# Side-chain swaps in a minibinder against a SufBD core domain

The starting design is a 69-residue minibinder modelled on a bacterial SufBD core domain-containing protein of the SUF iron-sulfur cluster assembly system. Its first and fourth strands pair with target strands, while its first helix lies across a largely hydrophobic surface of target strands and helices. All structures and effects on binding described here are computed, not measured.

Target sequence: MVELVALKDAEIKYSTLQNWYPGDKDGNGGVYNFVTKRGAARGENSKISWTQVETGSAITWKYPSVILQGDNSVGEFYSVALVNNYQQADTGTKMIHIGKNTKSTIIAKGISAGKAENTYRGQVSILPNADNAKNFTQCDSLLIGDECGAHTVPYIEVRNPSAQRGHEATTSKVNDDQFFYLQQRGIDLEEANYMVINGFCRGIFKEFHLNLLWRHHNC

Starting binder sequence: DAEEVLEEFIELGIALFLLSPEEAAEIEIELINVTARHGDVEVTFRPSGDVEFAFRDDGKLVALVRIRR

This is the structural model for those sequences.
């Protein structure tokens, strides 16, 4: 269990990379990865940012939350879940807007290969007093091969009419014929996999750069 | 730097993902980075295995990170 509390003007960033035993080649005997993560942006102008990179484990269940209590508080969730073989990831976040002018940003990238399954479950709740609350959610999936899956399960509750919400979701698929084409042009399979996956993940880096430019420009 | 940590974690995550199941099985990693913008940090290690990071500005608590096993 992880708990974050940010008071007035405080900013916390909690970043993890985890790789646990995924099981044998038949999917037997792997590690189950369950961690409760809770963030409270209690102070005015406070910020909580979750970053997670999840790979390995037979089953991963992780749902970092941010309760945006302070006025002008900010919640961020950046997630990359990479699953292969028989692995299962069920990841997501809960963003609850309580204070005025609160902002949340969610970027979730799922990469599935083999027979693995990747599910995103996101909750965004904007409570009655959260005037001018803003949420942006982007959920993107990359499927490598024909036997894997990706699923998105959003839950959205908006109880304040001044709230603004954007939601984008994409699914991209790469099969063996596309990798064969790259190999014919002198790119080996490992390099081709890295190029495709890294290109897909660069969206997270782009969002970081845009936020930094925005803050600098408006200061 | 938060951008450097994200970039490094993603690059390492991709590398681990591309390993064979046998290679991946020999590597169990948890990397944790905690960054707070304000205050001095006090770290407490409890006999239970719990870890607490208390960030204080001029003696006042401004942020708290608690990890419980």

Binder strand 1 runs along target E11 to N19, and strand 4 along target M1 to L7. Helix 1 presents L6, F9, I10, I14 and F17 to the target, and helix 2 sits by the loop following target N19. Each candidate is made from the best design so far, called the template, and compared with it.

## I29V

What happens when an isoleucine in strand 1 loses a methyl group?

Prediction: I29V is level with the template, which is kept. Either residue forms a backbone hydrogen bond with target N19. Both are beta-branched and suit strands, which probably makes them interchangeable here.

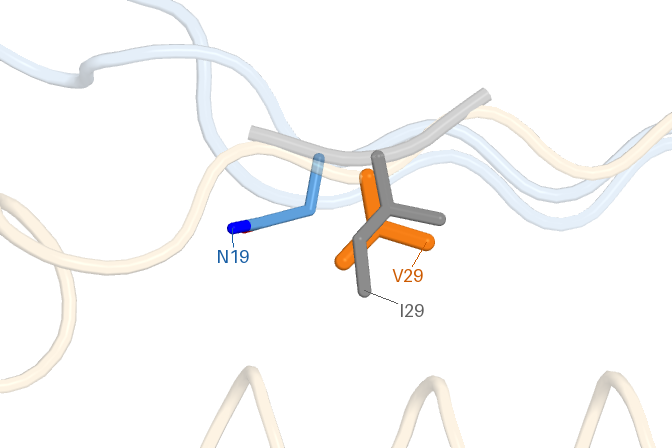
I29V beside target N19, with the old side chain in gray, the new one in orange and the target in blue. Throughout, dashed lines are the polar contacts of just the one model drawn; the text goes by what most predictions agree on, which may be fewer bonds.

## L64Q

How does a polar side chain fare in place of this strand 4 leucine?

Prediction: L64Q scores about the same and is not adopted. Position 64 pairs with target V5 through its backbone before and after the swap, so the side chain appears to matter little.

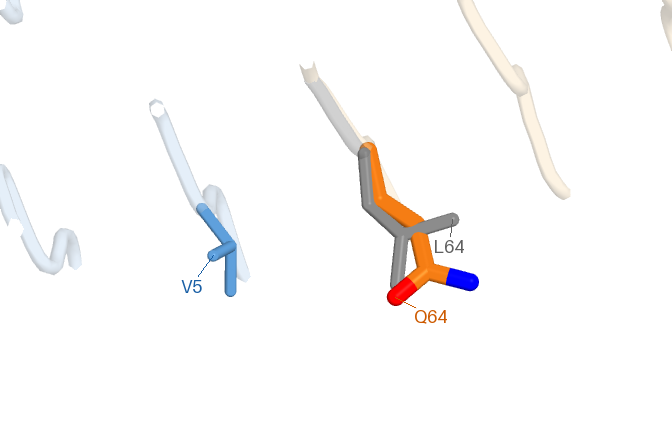
L64Q with target V5.

## F9Y

What does adding a hydroxyl to this helix 1 ring do?

Prediction: F9Y ties with the template, so F9 stays. Tyrosine still rests on target S15, T16 and L17 and also reaches V53. Meanwhile, binder L6 loses contact with target I204, and binder E7 with target F205, perhaps offsetting the gain.

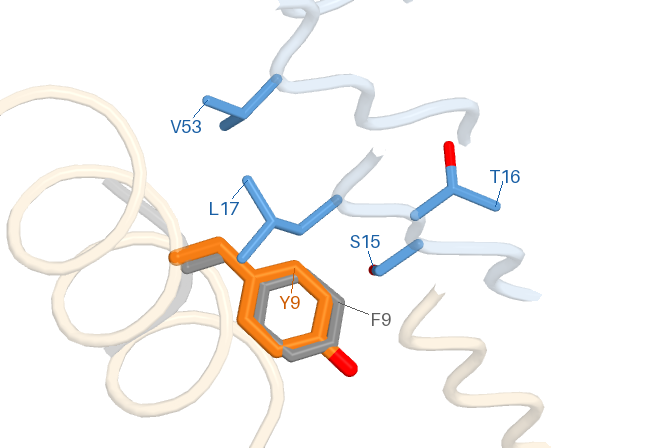
F9Y with target S15, T16, L17 and V53.

## L6M

How does a longer, more flexible hydrophobic residue fare early in helix 1?

Prediction: L6M makes no appreciable difference and is set aside. Methionine keeps leucine's contacts with target T51, I204 and F205 and adds Y78. Binder E3 and H38 also pick up target F208 and D9, respectively. Extra contacts need not mean stronger predicted binding.

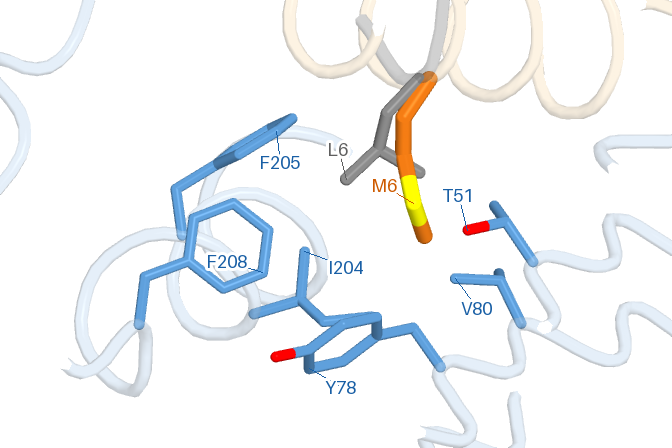
L6M among target T51, Y78, V80, I204, F205 and F208.

## A24Q

What follows when an alanine in helix 2 becomes glutamine?

Prediction: A24Q is superior by the score and enters the template. Alanine only grazes target N19. Glutamine hydrogen-bonds to target N19, T55 and Q87, and its backbone also bonds to N19. An amide can both donate and accept hydrogen bonds, which likely suits this polar cluster. Nearby, binder P21 meets target N85 and binder A25 meets target P22, although binder E28 loses its bond to the backbone of target Y21.

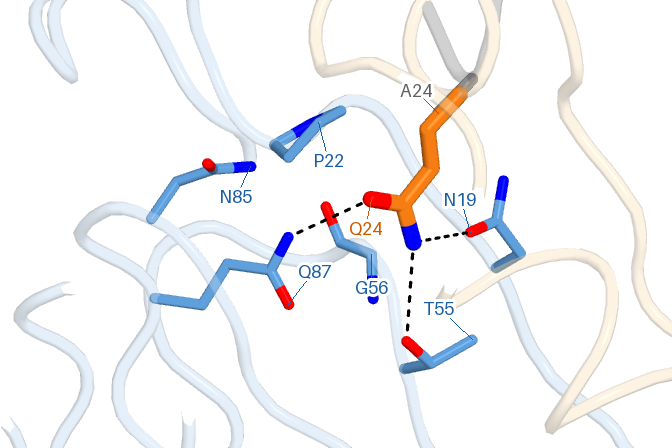
A24Q with target N19, T55, Q87 and their neighbours.

## G13W

What happens when the glycine within helix 1 becomes tryptophan?

Prediction: G13W is far inferior, and glycine stays. G13 lies just within reach of target L17, V53, T55 and L82. The candidate has no reliable modelled placement, so its contacts cannot be read. A plausible inference is that the helix sits too close to the target to leave room for an indole ring.

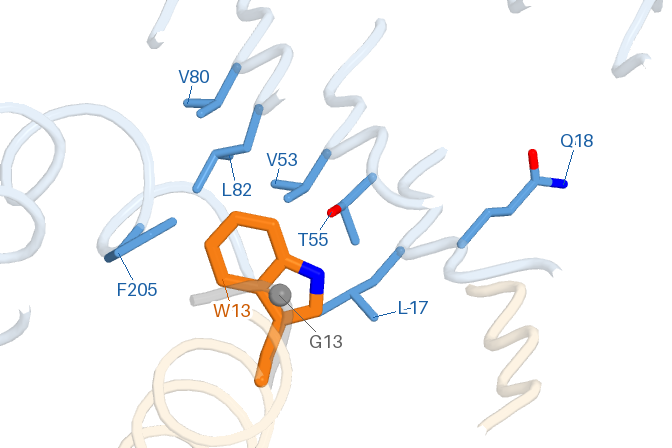
G13W with target residues including L17, V53, T55 and L82.

## E11D

Does shortening an acidic side chain in helix 1 matter?

Prediction: E11D leaves the score essentially unchanged, and the template keeps E11. A salt bridge to target R202 gives way to a hydrogen bond with target Y194, while binder E3 gains target H209 and binder L18 gains target N193. The exchange seems roughly even.

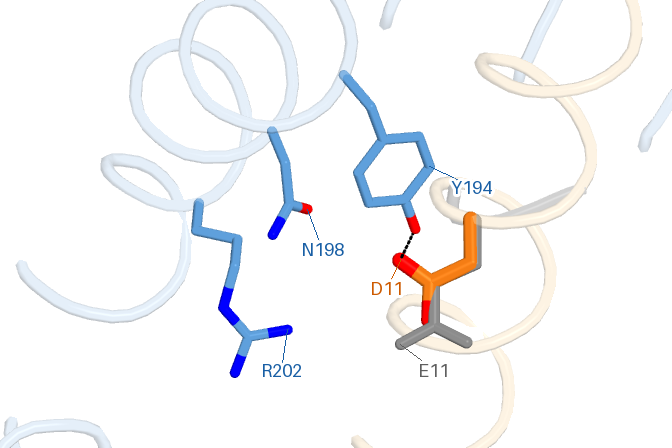
E11D near target Y194, N198 and R202.

## I32L/V34A/R66Y

How do swaps in both pairing strands fare together?

Prediction: I32L/V34A/R66Y is inferior by the score and is dropped. In the template, I32 touches target Y14 and T16, V34 touches Y14, and R66 makes a backbone bond and a salt bridge with target E3. The candidate cannot be placed with confidence. Losing beta-branched residues may weaken strand 1 and its packing, and tyrosine cannot form the salt bridge, but no single swap can be blamed.

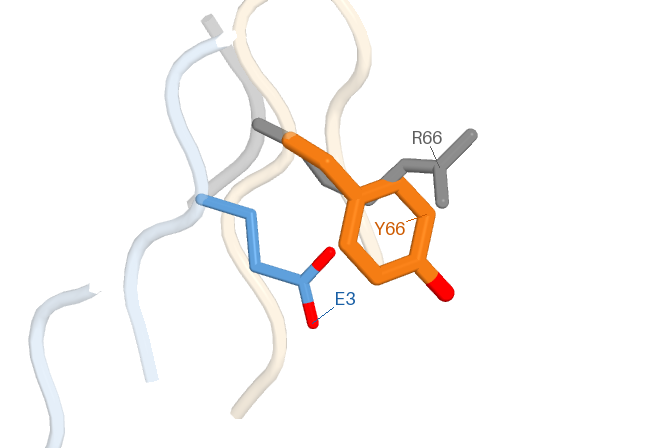
R66Y with target E3.

## Q24Y

What does an aromatic hydrogen-bonding residue do at position 24?

Prediction: Q24Y scores as inferior, so glutamine remains. Tyrosine still bonds to target N19 and T55, adds a bond to the G56 backbone, and lies against N19, P22 and G56. However, the bond to target Q87 and the binder backbone's bond to N19 disappear, and binder A25 leaves target P22. Binder E28 regains its bond to target Y21, but glutamine appears to fit this polar site better than a rigid ring.

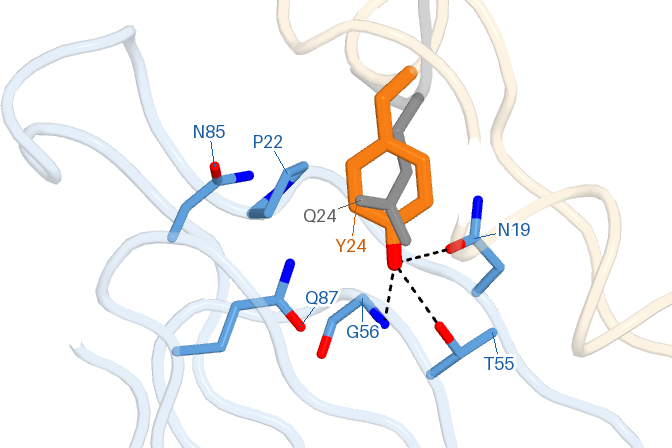
Q24Y with target N19, P22, T55, G56, N85 and Q87.

## R66K

What happens when one basic residue replaces another in strand 4?

Prediction: R66K is on a par with the template and is not carried forward. The backbone bond to target E3 survives while the salt bridge goes, suggesting that this charge pair contributes little.

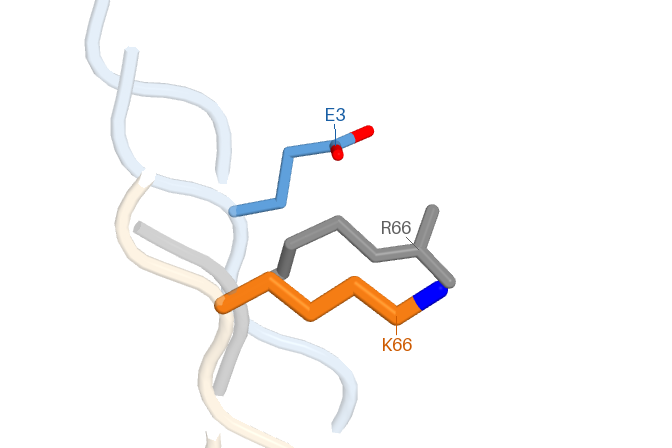
R66K beside target E3.

## L6F/F17N/L64F

What if helix 1 gains one ring and loses another, while strand 4 also gains one?

Prediction: L6F/F17N/L64F comes out about even, leaving the template as it is. F6 adds target V53, Y78 and F208 to leucine's contacts. F17 covers target L82, V83, N84, I111, A113 and I197, whereas N17 only touches L82 and bonds through its backbone to N84. F64 keeps the pairing with target V5. Gains at position 6 may balance losses at 17, though neither swap is tested alone.

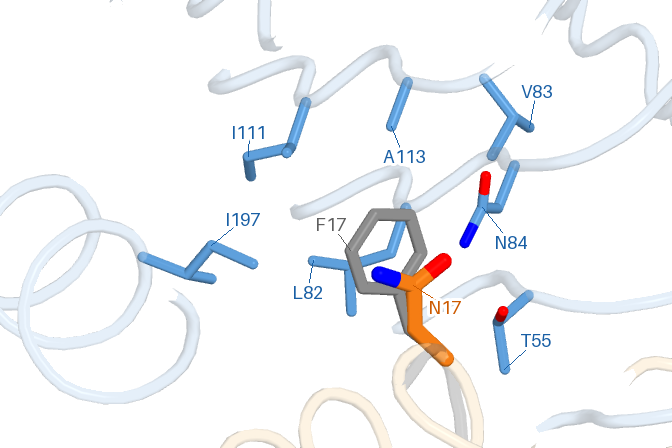
F17N with target residues including L82, N84, I111 and I197.

## N33H

How does histidine fare in the middle of strand 1?

Prediction: N33H is far superior by the score and becomes part of the template. Both residues make the same backbone bond with target S15, so the local contacts do not explain the gain. Farther along, binder H38 gains a bond to the backbone of target K8 and contact with A10, and binder L61 reaches target L7, while binder V65 loses target Y14. The paired strands may settle differently.

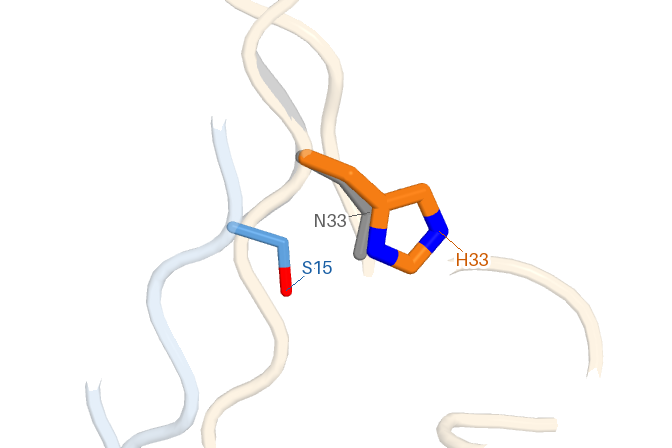
N33H with target S15.

## I10F/E30L/R37W

What comes of a larger helix 1 residue plus hydrophobic replacements for two charges in strand 1?

Prediction: By the score, I10F/E30L/R37W is far inferior, and it is discarded. F10 keeps target V80 and F205 and adds N198 and C201. L30 touches target Y14 but gives up glutamate's hydrogen bond to Q18 and its packing against Q18 and W20. W37 loses both the backbone bond and the salt bridge to target E11, finding no stable partner.

The whole binder shifts, with its A2 leaving target K13 and its E3 leaving target F205 and F208. Disrupted strand pairing or crowding under the helix could be responsible, but the swaps cannot be separated.

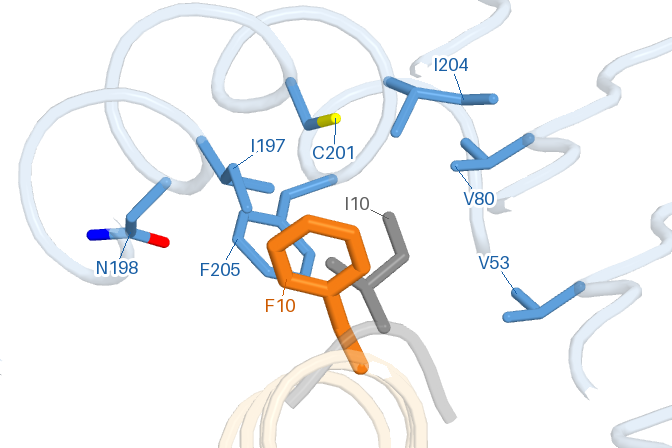
I10F with target residues including V80, N198, C201 and F205.

## E7I

Does a hydrophobic residue in place of this helix 1 glutamate change anything?

Prediction: E7I matches the template, which retains E7. Both side chains lean on target F205, so glutamate's methylene groups may already supply the packing available here.

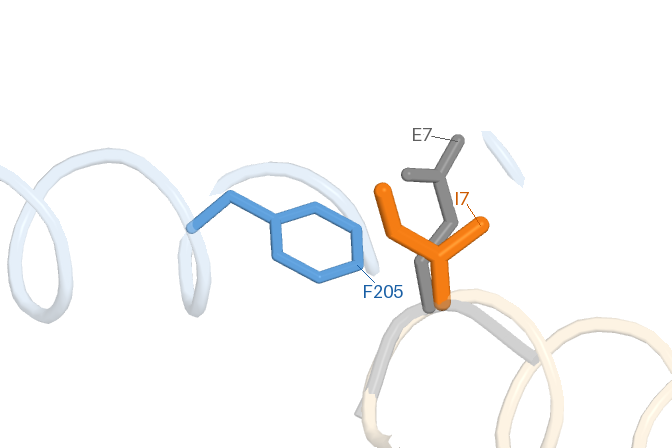
E7I beside target F205.

## A2D/A54P/V62R

How do scattered swaps in helix 1, strand 3 and strand 4 combine?

Prediction: A2D/A54P/V62R is superior, and all three join the template. D2 touches target K13 as alanine does, position 54 still has no lasting target contact, and R62 keeps the backbone bond to target L7. Binder H38 loses its bond to target K8. These contacts do not account for the improvement. Aspartate near lysine might help electrostatically, but no swap can be credited individually.

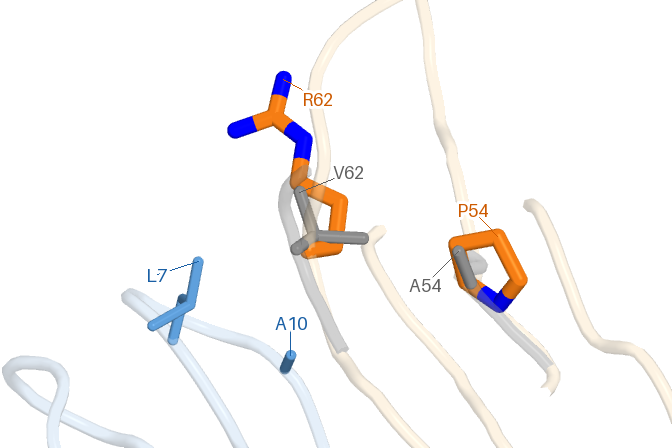
V62R and A54P with target L7 and A10.

## Q24N/E30D/A63G

What happens when three interface side chains each lose a carbon?

Prediction: Q24N/E30D/A63G is inferior to the template and is not kept. N24 retains a hydrogen bond to target N19 and touches P22, but loses the bonds to T55 and Q87 and its backbone bond to N19. D30 still lies against target Q18 and W20 and adds a hydrogen bond to Q18. G63 gives up alanine's packing against target I12 and only brushes the surface. Shorter reach at 24 and the missing methyl at 63 are both plausible causes.

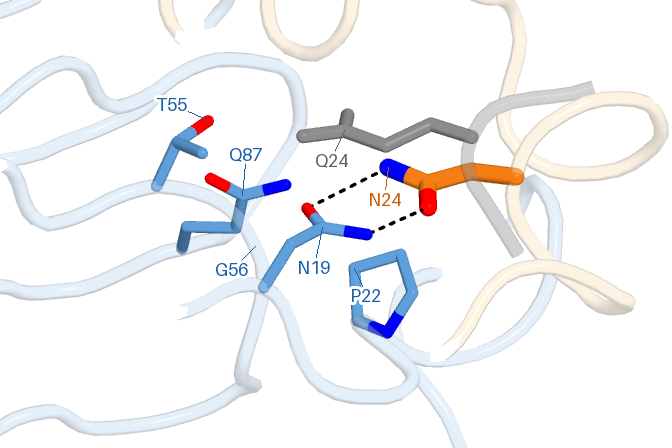
Q24N with target N19, P22, T55, G56 and Q87.

## The final design and what this target favors

The best design carries A2D/A24Q/N33H/A54P/V62R. It is far superior to the start by the score, and its interface is predicted with confidence.

Final binder sequence: DDEEVLEEFIELGIALFLLSPEEQAEIEIELIHVTARHGDVEVTFRPSGDVEFPFRDDGKLRALVRIRR

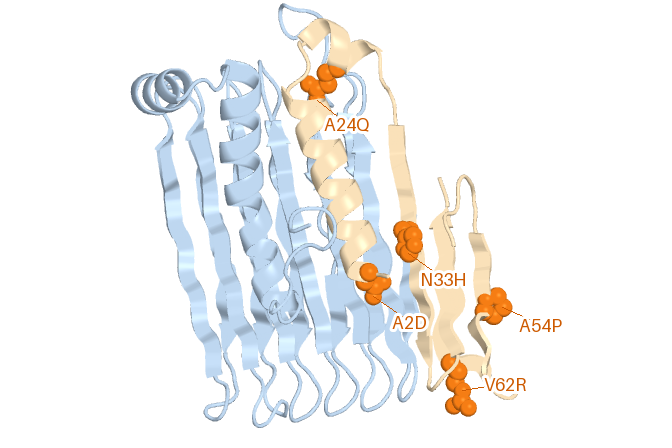
The final complex, with the target in pale blue, the binder in pale orange and side chains that differ from the start as orange spheres.

The predictions favor a binder that pairs with two target strands. Binder positions 29, 31, 33, 35 and 37 bond to the backbone from target N19 to E11, and positions 62, 64, 66 and 68 do so from L7 to M1. Positions 29, 64 and 66 tolerate the single swaps tried, whereas histidine is strongly preferred to asparagine at 33.

In helix 1, the favored design places hydrophobic residues at 6, 9, 10, 14 and 17 against target L17, V80, L82, I197, F205 and their neighbours, with glycine at 13. Added packing at 6 or 9 brings no clear gain. At 24, glutamine is preferred to alanine or tyrosine, apparently because it links target N19, T55 and Q87.

The predictions argue against bulk at 13 and a ring at 24. Less certainly, since the evidence comes from combined swaps, they favor keeping beta-branched residues at 32 and 34, isoleucine at 10, charged residues at 30 and 37, alanine at 63, and D2, P54 and R62 as a set.